The starting design was an 83-residue helical minibinder against a proteasome assembly chaperone 3-like protein from Thripinae. All structures and binding effects described here are model predictions, not experimental findings.

Target sequence: MACAESLEKLSLLDVSEPSLVQPLLQLSPLKETSLAAKIDDIHTDFVIIEFLNRVFIVITQRQTFSNLLSVTKDTPKTFEETSDEIYTVKSIFGVDSDQSSQLVARFLCEHTSINKPALFALGLKDHSPRTVRALRDIINKHKSW

Starting binder: DLEEEFEEIEEVALTLARKKAEEKGMSEEEFEREYLRILKVVKRYIGPTYIDLEENNGEDEDEVIERMKKAMEKIADFLLESQ

Predicted structure:
């Protein structure tokens, strides 16, 4: 099988090494989950995509979105003085980029254990704490991280 | 046609984004896959939003296009940030 032998040479692994799966000739796996739920009788669509170094989350109750936000968790520079996690939220797009959407994105990043930079596309009708807690729970149930 | 203009700005945005990825030494294949997947999803939801804004609020078509171009550039920057 000439093709199979050529693939082994391209793996960059020593021939003596056993069966470790190395995606040397392939792109990293992409993990995507799409689902829908009703939250207080409002149809809510989710798209949750984990990339190698980023997470992309869409949550819309309007079949559109009003905000696109990036959230990055800052790593403490010193070894002792930073007990608080610092999140930087940036608006990429927003007709009504307000504090409510930024707080939702920060809350979800913090409470769904996202440790990579995250991109949120949000189209919520309701920013109440009850709705936001439901979003957290749904993401935690379906997350791939 | 607004959809045709979105396709044009997408091609320009992809060209600029590839150049930035190359300058930063990132894998162009991984970057491009991630960028195009995000743009595909964004286009599904954001395009109707821009069309509604133009038709219902009388916003200038050029202004809507410019907001989309800036968003696409910022998405690329997000993917290219280290750490």

The binder laid its second and third helices across the target's strands. On helix 2, I38, V41, V42 and Y45 covered a largely hydrophobic surface including target F51, F56, V58 and F65. Binder R37 formed a salt bridge with target E32, while E30 and R33 hydrogen-bonded to target S28. On helix 3, A71, K74 and I75 met the patch of target L68, I92 and F93, and F78 rested against target R54, S70 and P117–L119.

Each step below altered the baseline, the best design up to that point.

## Step 1: M26V and A71M

With M26V and A71M in place, the target was predicted to be engaged better than by the starting design. Binder position 26 made no lasting contact either way. On helix 3, alanine had touched target I92 and F93, whereas methionine reached L68 and F93. Its longer, flexible side chain plausibly filled this hydrophobic patch better, although it was not tested alone. Both substitutions entered the baseline.

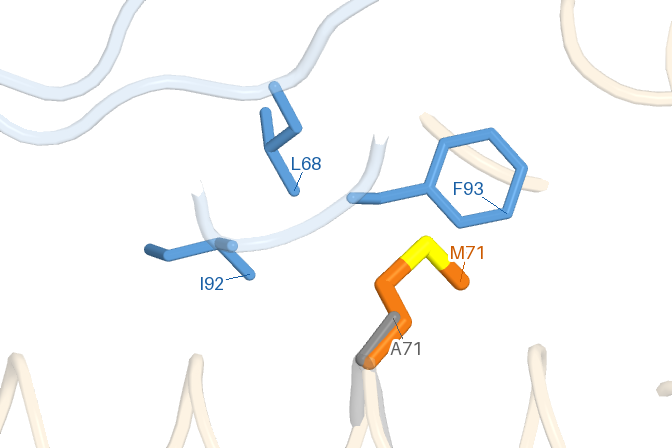
A71M beside target L68, I92 and F93, with the old side chain gray, the new one orange and target residues blue. The close-ups each come from a single predicted structure, whose polar contacts are dashed; a bond that most other predictions lack is treated as absent in the text.

## Step 2: Y45F and F78H

The binder with Y45F and F78H was expected to bind far less avidly than the baseline. Phenylalanine at 45 kept target V58, T60 and F65 but lost V47 and T64. Histidine at 78 hydrogen-bonded to target S70 and touched I92, but left R54 and P117–L119. The new polar bond seemingly could not repay the lost packing. The baseline stood.

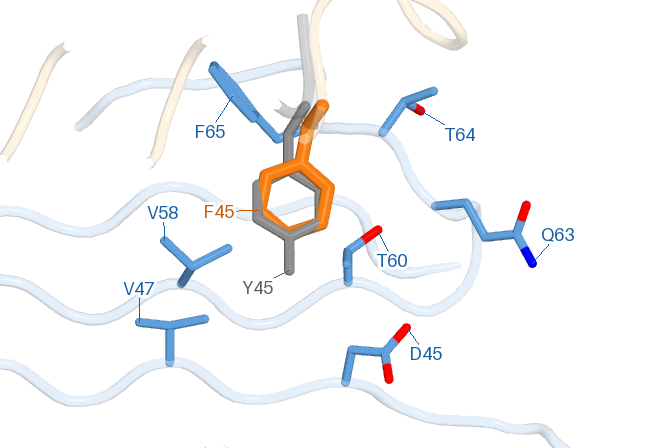
Y45F with target V47, V58, T60, T64 and F65.

## Step 3: R33E and Y45G

R33E with Y45G gave a modelled interface far poorer than the baseline's, and the binder could not be placed reliably. Glycine removed the ring that had spanned target V47, V58, T60, T64 and F65, and it also tends to destabilize helices. Glutamate reversed the charge next to target L27 and S28. Either could have contributed, and neither was kept.

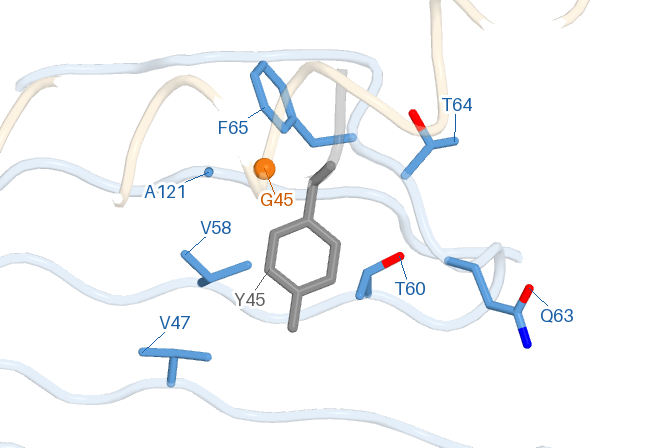
Y45G laid onto the earlier design's pose, with target V47, V58, T60 and F65.

## Step 4: E10K and I46S

E10K and I46S made predicted binding weaker. Position 10, on helix 1, stayed clear of the target. Isoleucine 46 had lain against target F65 and F93, and serine held neither, suggesting that this aromatic pair needed a larger nonpolar partner. Both substitutions were dropped.

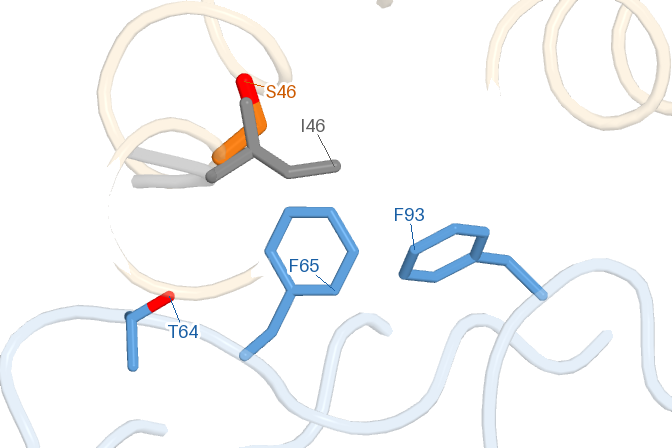
I46S near target T64, F65 and F93.

## Step 5: P48N and K74W

For P48N with K74W, the computed verdict was strongly unfavorable. Asparagine lost the proline's contact with target T64. Tryptophan extended the lysine's contact with target I92 to S70 and L119, but the binder shifted and its I38 left target L119. The bulky ring may have displaced existing packing. The baseline was retained.

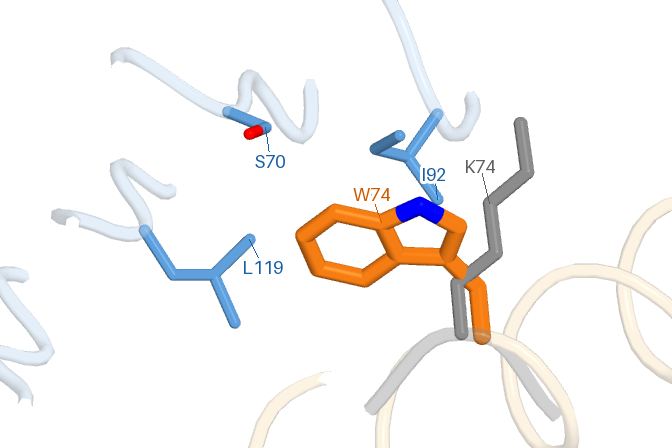
K74W with target S70, I92 and L119, the old binder laid onto the new pose.

## Step 6: I38F and F78L

Per the model, I38F with F78L probably lowered affinity. Phenylalanine at 38 kept target F51 and F56 but lost L119. Leucine at 78 gained a backbone hydrogen bond to target R54, yet traded the ring's broad footprint for I92 alone. The binder shifted, perhaps because neither shape suited its site, and the pair was discarded.

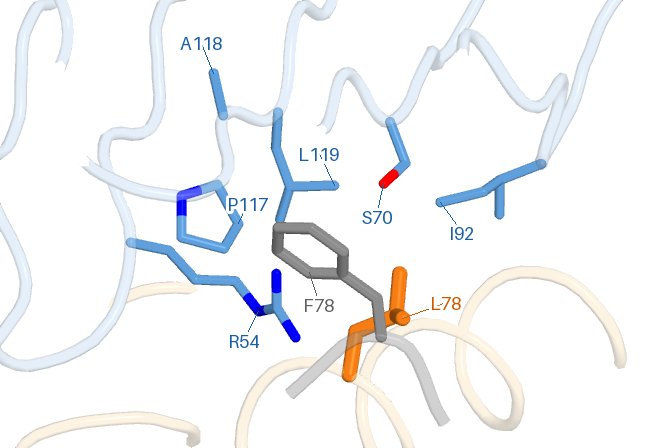
F78L with target R54, S70, I92 and P117–L119.

## Step 7: I38A and T49S

With I38A and T49S, modelled engagement was far worse than the baseline's. Alanine only grazed target F51 and F56 and probably left a gap. Serine kept the threonine's hydrogen bond to target T64 but lost its bond to the F65 backbone and its contact with F93. The binder moved, and neither substitution was retained.

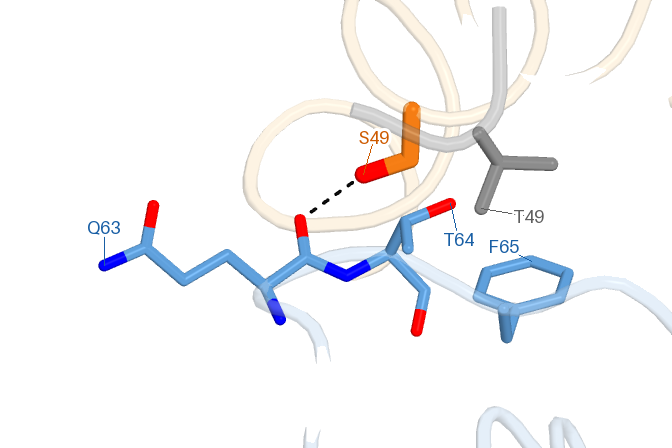
T49S with target Q63, T64 and F65, the old binder laid onto the new pose.

## Step 8: E10K and Q83L

The binder carrying E10K and Q83L was predicted to bind much less avidly. Lysine 10 again sat off the interface, and the terminal leucine merely brushed target N53 and R54. Binder I46 lost target F93, but the local contacts did not explain so large a drop. The baseline remained.

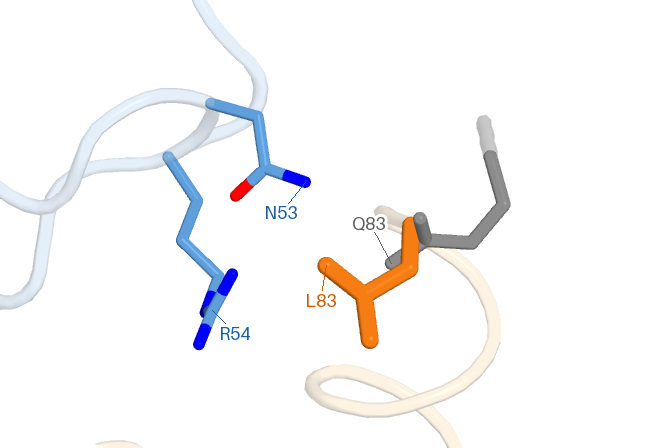
Q83L near target N53 and R54.

## Step 9: E29S and R44Y

E29S with R44Y gave a computed interface about equal to the baseline's. Serine loosened the contact with target L27, and tyrosine gave up the arginine's glancing touch on target V47. Both helix 2 positions appeared peripheral. The pair was not adopted.

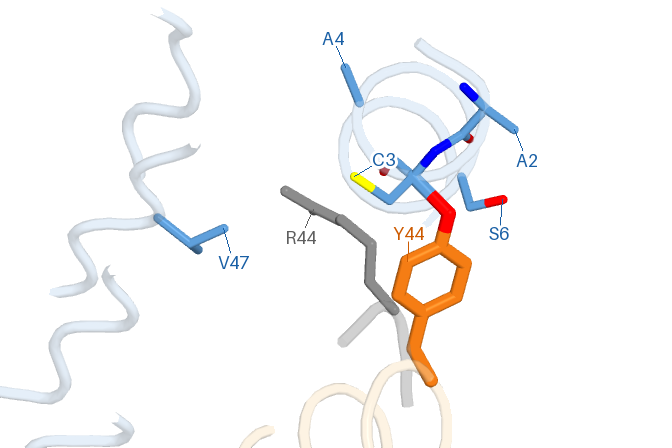
R44Y with target A2, C3, A4, S6 and V47.

## Step 10: Y45H and I46E

Y45H and I46E made predicted binding much weaker. Histidine retained only target V47 and V58, while glutamate kept F65 but lost F93. The binder shifted, and its T49 lost the hydrogen bonds to target T64 and F65. Added polarity, especially a charge beside aromatic rings, was probably costly here. The pair was set aside.

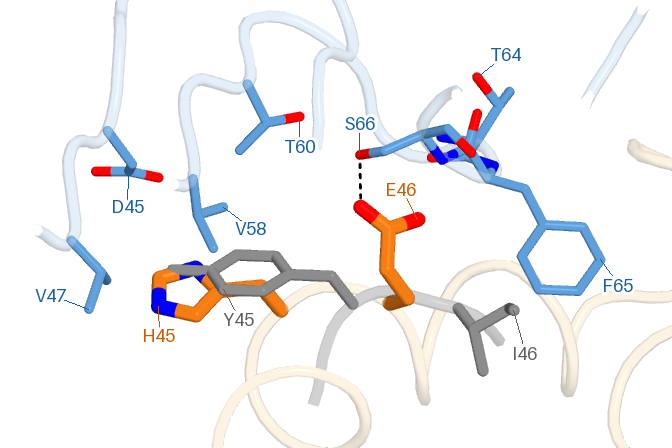
Y45H and I46E with target V47, V58, T60, T64 and F65.

## Step 11: R33F and I75W

The modelled verdict on R33F with I75W was distinctly and heavily unfavorable. Phenylalanine left target L27 and S28 and only skimmed L30. Tryptophan added target F65 and L119 to the isoleucine's L68 contact, but binder I38 lost L119 and Y45 lost its backbone bond to target T64. Crowding between the helices was a possible cause. The baseline held.

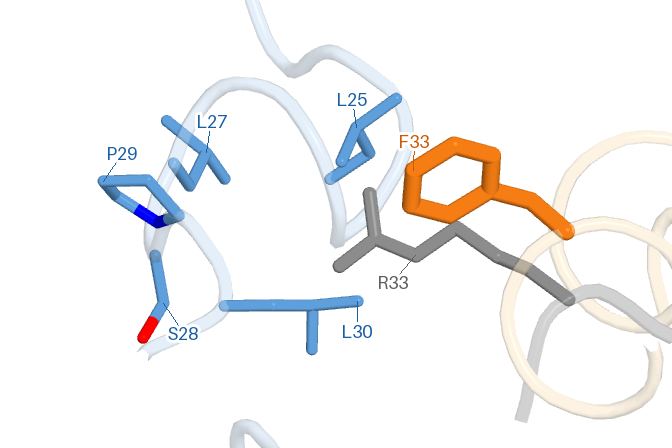
R33F near target L27, S28 and L30.

## Step 12: I38L and I75L

According to the model, I38L with I75L probably lowered affinity sharply. Leucine 38 lost target F56, leucine 75 moved from target L68 to L119, and binder V42 lost target F65. Leucine and isoleucine are isomers, so branching geometry likely mattered at one or both sites. Neither was kept.

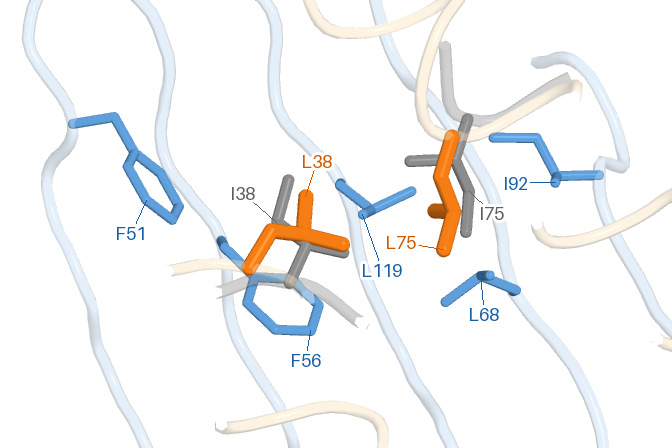
I38L and I75L with target F51, F56, L68 and L119.

## Step 13: Y45V and L79N

With Y45V and L79N, the target was predicted to be engaged far worse, and no dependable binding arrangement emerged. Valine was presumably too short to cover the tyrosine's site, while asparagine replaced a leucine that had leaned on target R54. Their effects could not be separated, and the baseline stood.

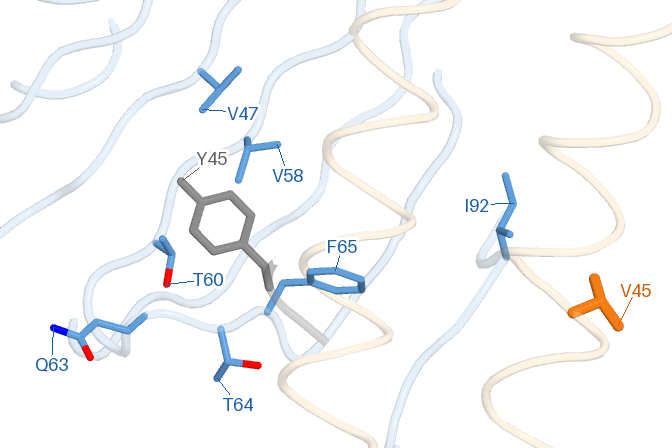
Y45V laid onto the earlier design's pose, with target V47, V58, T60 and F65.

## Step 14: L79F and S82T

The binder with L79F and S82T was expected to bind less avidly. Phenylalanine added target F51, F56 and L119 but lost the leucine's backbone hydrogen bond to R54. Threonine lost the serine's bond to target R54 and its contact with P117. The extra hydrophobic contact apparently did not compensate, and both were dropped.

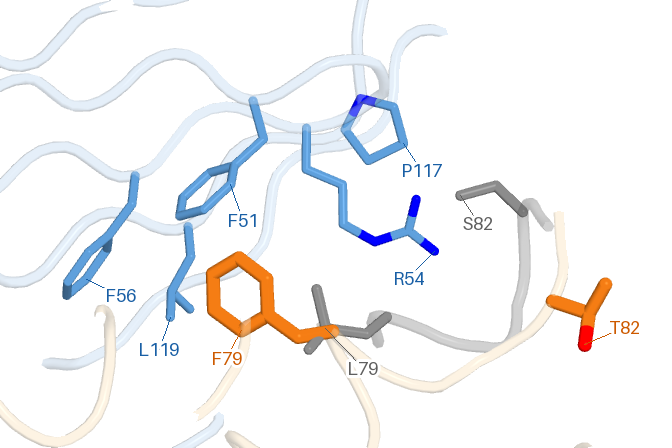
L79F and S82T with target F51, R54, F56, P117 and L119.

## Step 15: P48S and L79Y

P48S with L79Y gave a poorer computed interface than the baseline's. Serine still touched target T64, and tyrosine preserved both the packing and the backbone bond at target R54. The contacts left the decline unexplained. The baseline was unchanged.

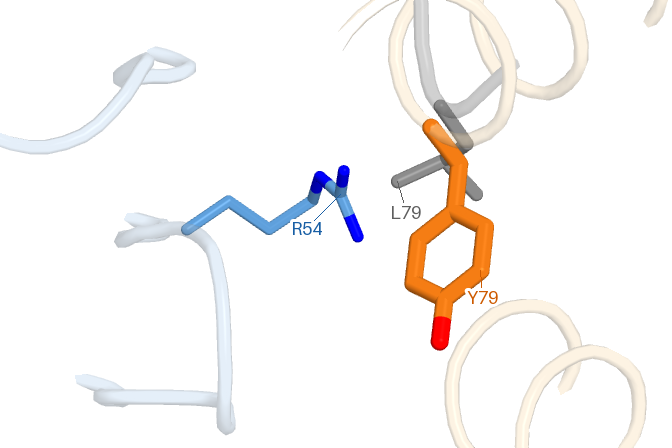
L79Y beside target R54.

## Step 16: E34A and I38V

E34A and I38V made predicted binding stronger. Alanine kept the contact with target F51 while removing a charge beside that ring. Valine retained target F51 and F56, with the same β-branching as isoleucine, but released L119. The backbones of binder F78 and E81 regained hydrogen bonds to target R54, while E30 and R33 lost theirs to target S28. The smaller pair may have seated helix 2 more comfortably, though neither earned the credit alone. Both joined the baseline.

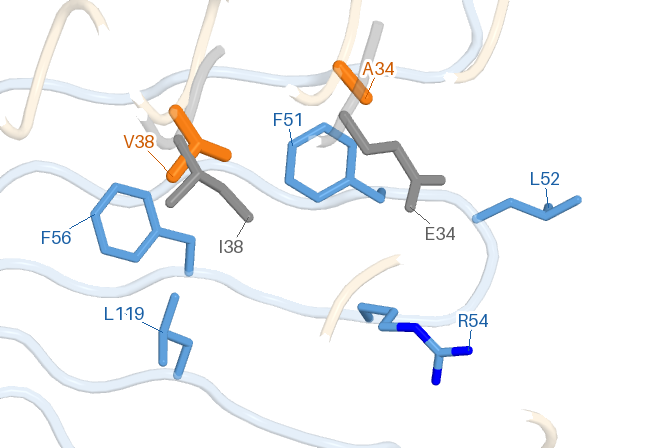
I38V and E34A with target F51, F56 and L119.

## Step 17: G47R and F78W

For G47R with F78W, the predicted verdict was unfavorable. Position 47 made no sustained contact before or after. Tryptophan reached target V55 and F56 but lost S70 and P117, and binder L79 lost its backbone bond to target R54. The larger ring probably fitted less well. Neither substitution was carried forward.

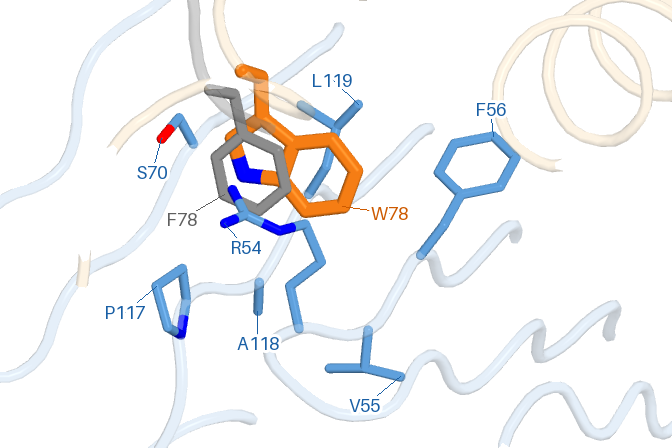
F78W with target R54, V55, F56, S70 and P117–L119.

## The resulting design

The best design came from step 16 and combined M26V, E34A, I38V and A71M. It was predicted to bind far better than the start, with a confidently modelled interface.

Final binder: DLEEEFEEIEEVALTLARKKAEEKGVSEEEFERAYLRVLKVVKRYIGPTYIDLEENNGEDEDEVIERMKKMMEKIADFLLESQ

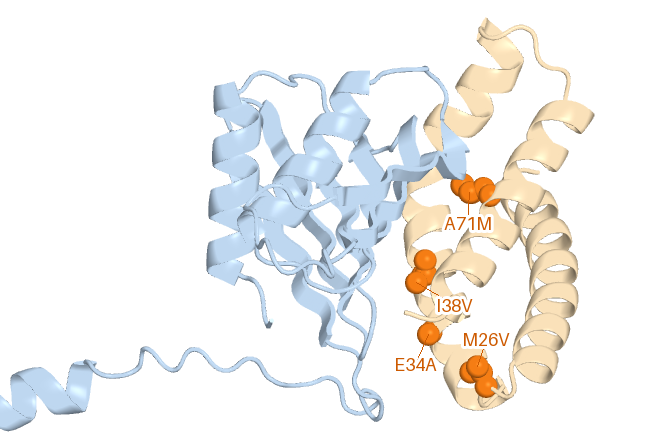
The final complex, with the target pale blue, the binder pale orange and side chains that differ from the start as orange spheres.

## What the predictions favored

Because substitutions came in pairs, these preferences are inferences. The predictions favored close nonpolar coverage of the target's strands. Helix 2 did best with tyrosine at 45 across target V47, V58, T60, T64 and F65, isoleucine at 46 against target F65 and F93, and threonine at 49 bonding to target T64 and F65. Beside target F51 and F56, alanine at 34 with valine at 38 was preferred.

On helix 3, the predictions favored methionine at 71 and isoleucine at 75 over target L68, and phenylalanine at 78 against target S70 and P117–L119. Backbone hydrogen bonds from the binder's tail to target R54 and the salt bridge from binder R37 to target E32 completed the interface. The bonds to target S28 appeared dispensable.

The changes to avoid were replacing Y45 or F78, putting polar residues at 46, using alanine, leucine or phenylalanine at 38, and adding large rings at 74, 75 or 79, where wider contact did not bring better predicted binding.